Target: HTH domain-containing protein from Enterobacteriaceae.

Target sequence: MAPSSRSRSAERLVDIIIALHRDGNVTRSDLMQKFGITERTVYRDLQALSPIIEHDGKGQYQLLPAYQQNRCTHCPEVNGEAAQE

Starting nanobody (VHH), numbered sequentially along the chain: QVQLVESGGGPVEAGGSLRLSCAASGRTRSIWSMAWFRQAPGKEREFLSVLNWFDDSTSIADSVKGRFTMSRDPAKITVYLQMNGLKPEDTAVYYCAASRRIAYDESEFRKNIDDWGQGTQVTVSS

The two are predicted to dock like this:
């Protein structure tokens, strides 16, 4: 019971989303090593996440542009509304 | 929004070969699997083959195994169907289709077909 709880599907999916957002592109082997999971488990995770991820055709995966935020479009910083895109 | 364009169809003699291409354009990086189907007059669309971008594996229908092979371009979202040993019963409109889900076989692919091409005619004469 205990070994599988650290890799429970829902918790792992959230952690993968966070990693994609934080790290940008990841590979199949990155996910296997980072989460201690098999390739079959990576397949199941990516299948669940496929609506929000994309690939480069070369084995790297990332969040779709719509779910990436590299810059604040509405930052209440001292610079005002300059970065509204 | 994805557009799929098949090409490479046409007339061919029995026993001959053709290579079909399907080029995807638009938001192609969310395409996780692509498949080939065909439809002969008066028949339903028949699954032929599927390829996915997770591990590049392919699955091919028993009816064409040994004669048809699916592959992809390493640089772009384009798939190919190599058809050898063509027979008159292979005469059909050939379609490619795409899914935003990983699929290993016909059953998985049919659950989430997102886009279809317009088709390319293959006519095999005796």
């Amino acid at each position: 019971m205990a070994p599988s709880s650290r890799s429970r599907s829902a918790e792992r999916l959230v952690d993968i989303i966070i990693a994609l957002h934080r790290d940008g592109n990841v590979t199949r082997s990155d996910l296997m090593q980072k989460f201690g999971i098999t390739e079959r488990t990576v397949y199941r995770d990516l299948q669940a996440l496929s609506p929000i991820i994309e690939h480069d055709g070369k084995g790297q995966y990332q969040l779709l542009p719509a779910y990436q935020q590299n810059r604040c479009t509405h930052c209440p910083e001292v610079n005002g509304e300059a970065a509204q895109e | 929004q994805v557009q799929l364009v098949e090409s490479g169809g046409g007339p061919v003699e029995a026993g001959g070969s053709l290579r079909l291409s399907c080029a995807a354009s638009g938001r192609t990086r969310s395409i996780w699997s692509m498949a080939w189907f065909r439809q002969a007059p008066g028949k339903e669309r028949e699954f032929l083959s599927v390829l996915n971008w997770f591990d590049d594996s392919t699955s091919i229908a028993d009816s064409v195994k040994g004669r048809f092979t699916m592959s992809r371009d390493p640089a772009k979202i384009t798939v190919y169907l190599q058809m050898n040993g063509l027979k008159p019963e292979d005469t059909a409109v050939y379609y490619c289709a795409a899914s935003r889900r990983i699929a290993y076989d016909e059953s998985e692919f049919r659950k989430n077909i997102d886009d279809w091409g317009q088709g390319t005619q293959v006519t095999v004469s005796s």

All structures and outcomes here are a model's predictions, not laboratory measurements.

## Round 1

The replacement p.Arg29Asn in the binder's CDR1 made predicted binding weaker. Arg29 had rested against the target's Glu54, His55 and Asp56, sharing a backbone hydrogen bond with His55. The variant could not be placed reliably. A short, neutral asparagine probably suited this acidic patch less than a long, positive arginine.

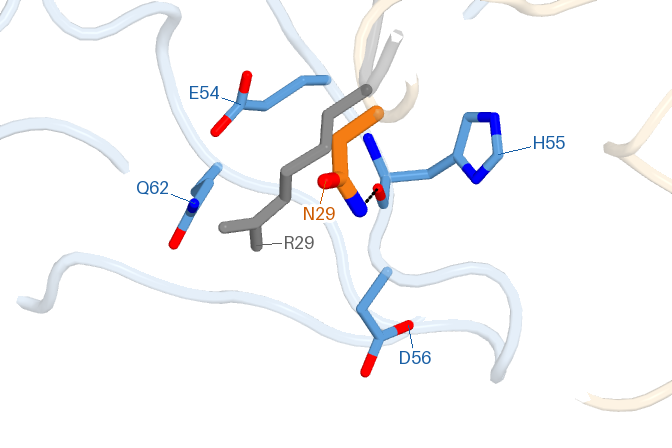
Binder p.Arg29Asn beside target Glu54, His55 and Asp56, with the old side chain gray, the new one orange and target residues blue. Each close-up shows one of several predicted models, with close polar atoms joined by dashes; the description keeps to bonds found in a majority of the models.

## Round 2

With p.Arg29Tyr/p.Arg101His, predicted binding was much weaker. Besides changing position 29, this removed a CDR3 arginine that had hydrogen-bonded to the target's Ser50 and the backbone of Gln47. No dependable pose emerged, and either loss could have been responsible.

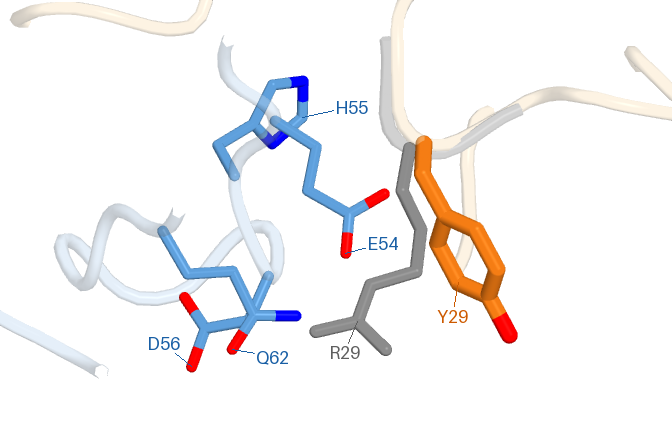
Binder p.Arg29Tyr near target Glu54, His55 and Asp56.

## Round 3

The CDR1 pair p.Ile31Thr/p.Trp32Phe gave stronger predicted binding and became the working design. Thr31 kept the backbone hydrogen bond to the target's His55. Trp32 had lain against target Ser50, Ile53, His55 and Tyr61, hydrogen-bonding to the Ile53 backbone. Phe32 gave up that bond and traded Ser50 for Glu54, while the binder's Ile102 lost touch with target Leu46. The smaller ring may have fitted the strand better, though neither replacement was tested alone.

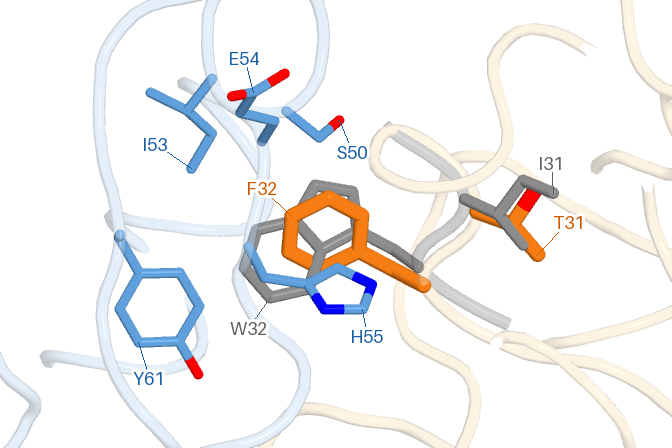
Binder p.Ile31Thr/p.Trp32Phe with target Ser50, Ile53, Glu54, His55 and Tyr61.

## Round 4

Predicted binding was stronger again with p.Arg100Thr/p.Tyr104Phe in CDR3, and both were carried forward. Position 100 only grazed the target's Ser50 before and after, and Phe104 leaned on target Tyr43 as the tyrosine had. These unchanged contacts did not explain the gain.

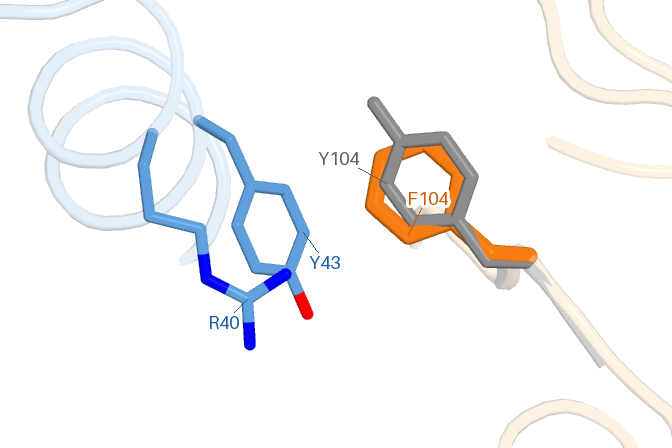
Binder p.Tyr104Phe beside target Arg40 and Tyr43.

## Round 5

Combining p.Phe32Tyr/p.Phe54Thr left predicted binding far weaker, with no reliable pose. Phe54 in CDR2 had made a backbone hydrogen bond to the target's Arg28 and nestled against Arg28, Glu39, Val42, Tyr43 and Leu46. Threonine is probably too small to cover that surface, although the hydroxyl added at binder position 32 may also have hurt.

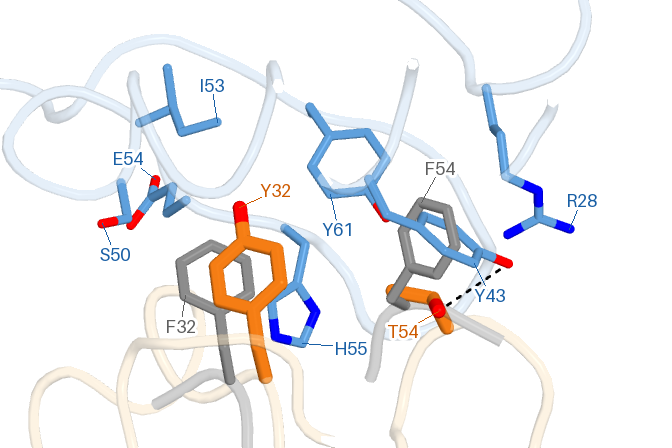
Binder p.Phe32Tyr/p.Phe54Thr among target Arg28, Tyr43, Ile53, His55 and Tyr61.

## Round 6

After p.Asp55Trp/p.Glu108Arg, predicted binding was much weaker. Asp55 in CDR2 had sat near the like-charged target Glu39, and Glu108 in CDR3 had just brushed target Tyr43. The variant had no trustworthy placement. Any relief of repulsion may have been outweighed by tryptophan's bulk or the charge reversal at 108.

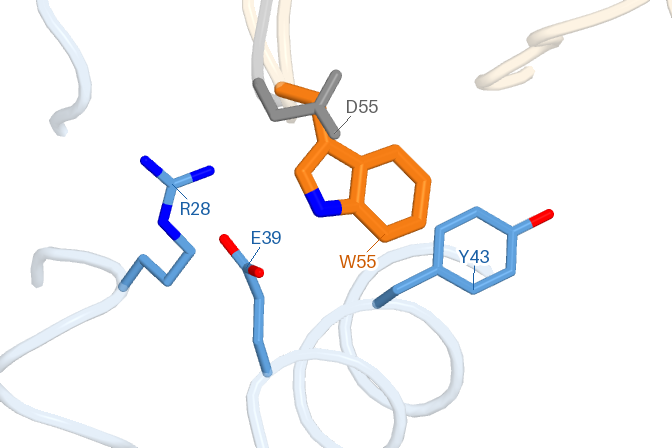
Binder p.Asp55Trp near target Arg28, Glu39 and Tyr43.

## Round 7

The replacements p.Phe32Leu/p.Phe104Gln sharply weakened predicted binding. Two binder rings went at once, one from the target's strand residues Ile53, Glu54, His55 and Tyr61, the other from Tyr43 on the helix. The model found no convincing pose, suggesting that at least one site needed a flat aromatic face.

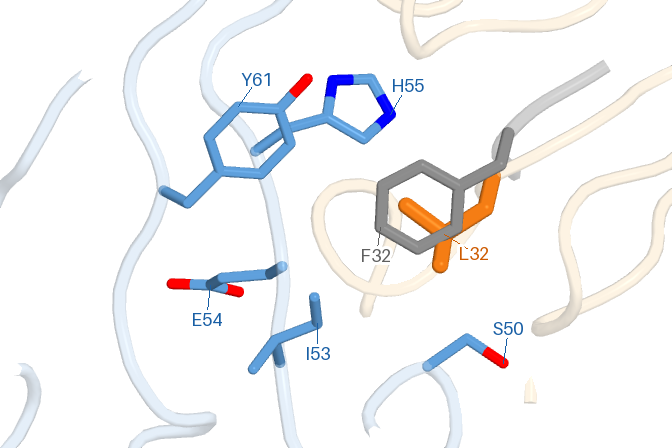
Binder p.Phe32Leu against target Ile53, Glu54, His55 and Tyr61.

## Round 8

For p.Arg29Tyr/p.Thr100Ser, predicted binding came out far weaker. In the working design, Arg29 formed a salt bridge with the target's Glu54. Tyr29 lay along Glu54, His55 and Asp56 and kept the backbone bond to His55, but could not pair charges. Ser100 skimmed target Ser50 just as threonine had, so the lost salt bridge was the likelier cause.

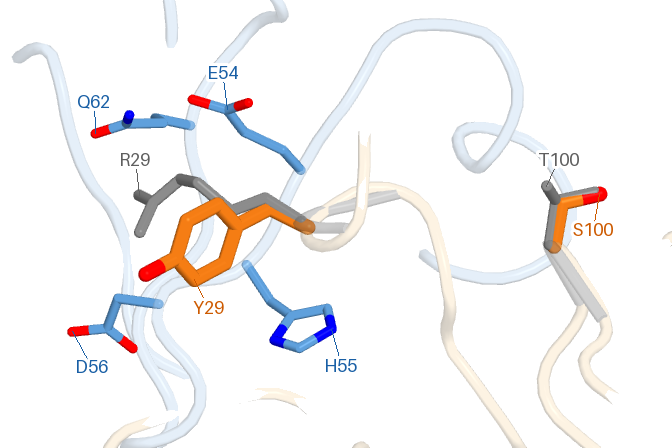
Binder p.Arg29Tyr/p.Thr100Ser, with target Glu54, His55, Asp56 and Gln62.

## Round 9

Weaker predicted binding followed p.Arg29His/p.Glu108Asp. His29 touched the target's Glu54, His55 and Asp56 and added a hydrogen bond to the His55 backbone, but the salt bridge disappeared. The shorter Asp108 lost its slight contact with target Tyr43. Histidine is mostly uncharged at neutral pH, so this too was consistent with a preference for positive charge at 29.

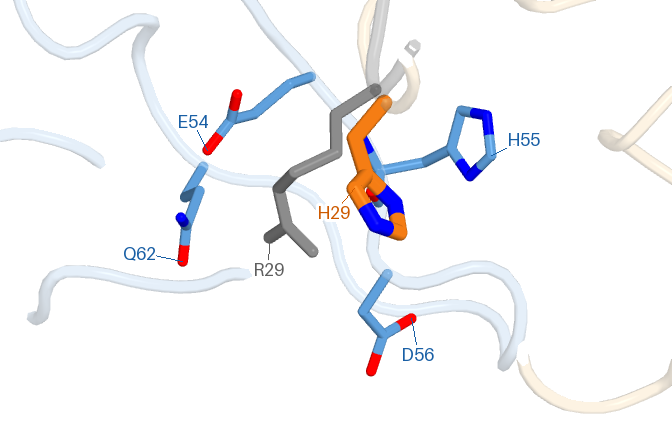
Binder p.Arg29His beside target Glu54, His55 and Asp56.

## Round 10

On its own, p.Phe104Val made predicted binding much weaker. Valine still met the target's Tyr43, and new contacts appeared elsewhere: binder Thr100 and Glu108 hydrogen-bonded to target Ser50 and Tyr43 respectively, and binder Ile102 reached target Leu46. These did not compensate, which suggested that a broad ring against Tyr43 mattered more than simply touching it.

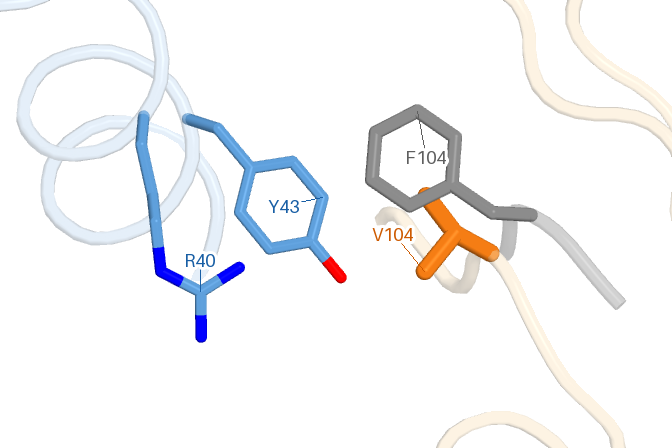
Binder p.Phe104Val next to target Arg40 and Tyr43.

## Round 11

Predicted binding was far weaker with p.Phe32Tyr/p.Phe104Asn, and the pose was uncertain. A small, polar asparagine replaced the ring on the target's Tyr43, and the ring facing target Ile53 and His55 gained a hydroxyl. Given round 10, the change at 104 could have sufficed, leaving the effect of Tyr32 unresolved.

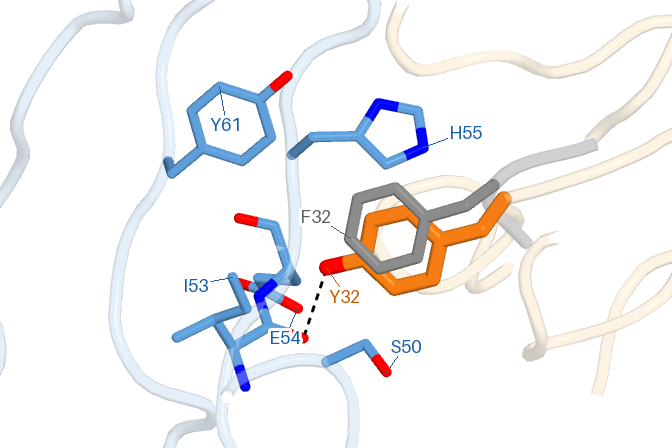
Binder p.Phe32Tyr with target Ile53, Glu54, His55 and Tyr61.

## Round 12

The single CDR3 replacement p.Ile102Phe produced stronger predicted binding and joined the working design. Ile102 had been resting on the target's Tyr43 alone, with a backbone hydrogen bond to Gln47. Phe102 kept both and spread onto Leu46, Gln47 and Tyr61, while the binder's Phe32 left Tyr61. The larger ring probably filled the hydrophobic space between helix and strand more fully.

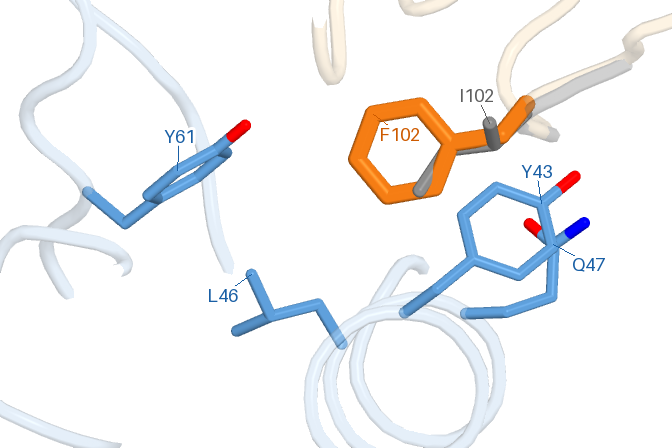
Binder p.Ile102Phe among target Tyr43, Leu46, Gln47 and Tyr61.

## Round 13

With p.Phe32Glu/p.Arg101Tyr, predicted binding became much weaker, and no pose was well supported. Phe32 had covered the target's Ser50, Ile53, Glu54 and His55, and Arg101 had lain against target Gln47. A glutamate would be costly to bury there, particularly near Glu54, but the loss of Arg101 may have contributed.

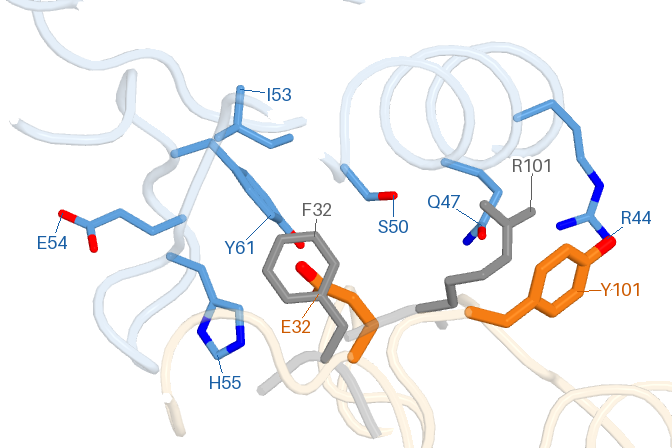
Binder p.Phe32Glu/p.Arg101Tyr near target Gln47, Ser50, Ile53, Glu54 and His55.

## Round 14

The pair p.Asp56Gly/p.Thr100Arg left predicted binding about the same and was not kept. Position 56 in CDR2 had no consistent target contact in either form, and position 100 stayed at the fringe of target Ser50. A new contact between binder Trp53 and target Gly57 brought no evident benefit.

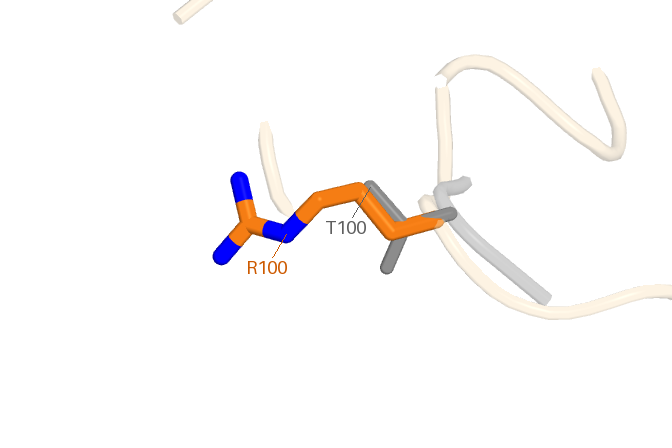
Binder p.Thr100Arg, with no target residue close enough to draw.

## Round 15

Predicted binding was essentially unchanged by p.Thr28Ser/p.Thr100Arg, so the working design stood. Ser28 in CDR1 lost threonine's faint contact with the target's His55, Arg100 still only grazed target Ser50, and binder Trp53 again met target Gly57. Both replaced positions seemed peripheral.

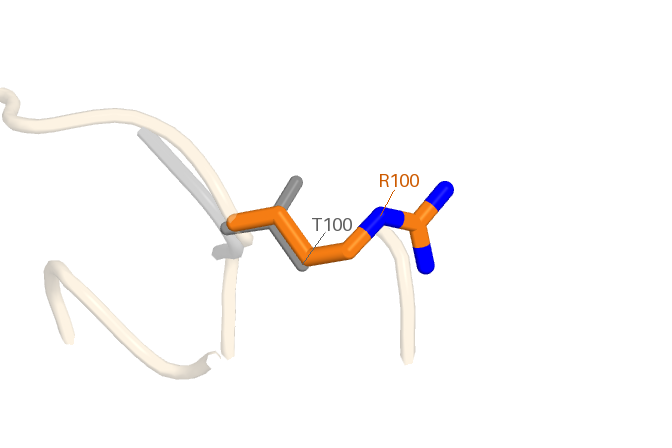
Binder p.Thr100Arg, too far from any target residue for one to be shown.

## Round 16

Restoring two starting residues, p.Thr31Ile/p.Phe104Tyr, made no appreciable difference to predicted binding, and neither was retained. Ile31 kept the backbone bond to the target's His55 and Tyr104 stayed on target Tyr43, although binder Phe32 slipped off target Glu54. Position 31 appeared to act through its main chain, and 104 to accept either ring.

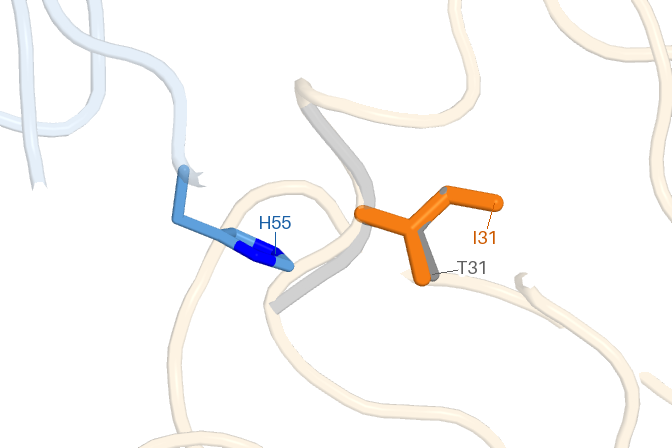
Binder p.Thr31Ile beside target His55.

## Round 17

A lone CDR2 replacement, p.Asn52Ala, resulted in far weaker predicted binding. Asn52 had scarcely touched the target's Tyr43; alanine made no steady contact, and binder Trp53 gained a backbone hydrogen bond to target Tyr61. These small shifts did not account for the drop. Asn52 may have helped shape the loop carrying Phe54.

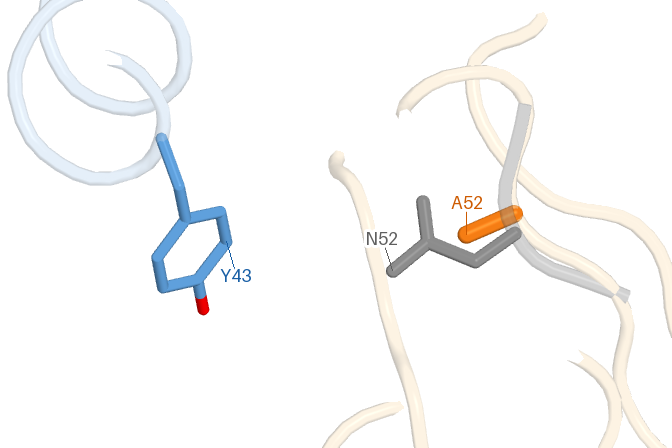
Binder p.Asn52Ala near target Tyr43.

## Round 18

Under p.Phe32Asn/p.Ala103Ile, predicted binding was much weaker. Where Phe32 had covered the target's Ser50, Ile53, Glu54 and His55, asparagine only brushed Ser50 and His55. Ile103 in CDR3 lost alanine's marginal contact with target Tyr43. The missing ring was the more apparent cause, though the bulkier isoleucine could have disturbed its loop.

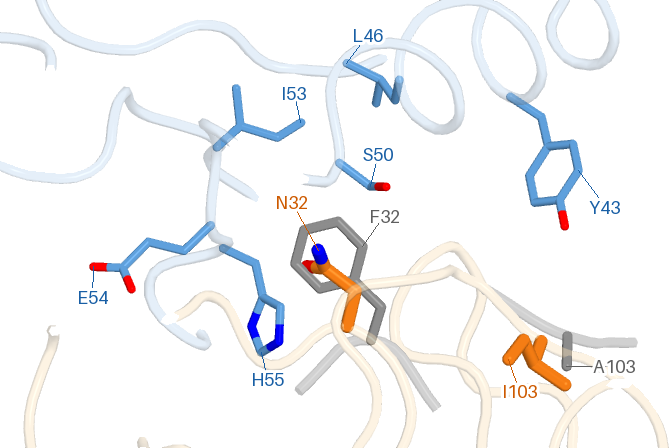
Binder p.Phe32Asn/p.Ala103Ile with target Tyr43, Ser50, Ile53, Glu54 and His55.

## The resulting design

The best design came from round 12 and carried p.Ile31Thr/p.Trp32Phe/p.Arg100Thr/p.Ile102Phe/p.Tyr104Phe. Its predicted binding was much stronger than the starting nanobody's, and its interface was modelled with confidence.

Final sequence: QVQLVESGGGPVEAGGSLRLSCAASGRTRSTFSMAWFRQAPGKEREFLSVLNWFDDSTSIADSVKGRFTMSRDPAKITVYLQMNGLKPEDTAVYYCAASTRFAFDESEFRKNIDDWGQGTQVTVSS

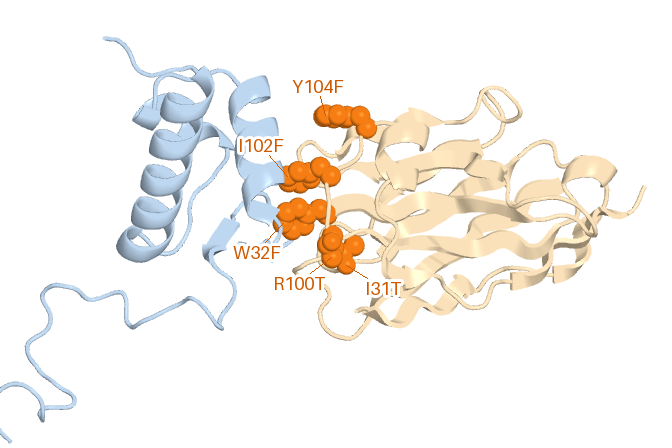
The whole final complex, with the target pale blue, the binder pale orange and side chains that differ from the start as orange spheres.

## What the target wants

The predictions favored aromatic rings over the target's helix around Tyr43 and Leu46. Binder Phe54 covered one part, Phe102 bridged to target Tyr61, and phenylalanine or tyrosine at 104 lay on Tyr43. The clearest evidence came from single replacements: phenylalanine outdid isoleucine at 102 and valine at 104.

Along the target's strand, the predictions favored Phe32 against Ile53 and His55, and a positive Arg29 beside Glu54 and Asp56. Backbone hydrogen bonds from binder positions 29 and 31 held target His55. Binder Arg101 on target Gln47, Trp53 on His55 and framework Arg72, bonded to the Gly57 backbone, completed the interface.

Binder positions 28, 31, 56 and 100 appeared tolerant of the replacements tried. The predictions argued against removing the charge at 29, putting small or polar non-aromatic residues at 32, 54 or 104, and trimming Asn52 despite its slight contact. The cases at 32 and 54 were less certain, since those positions only ever changed alongside another.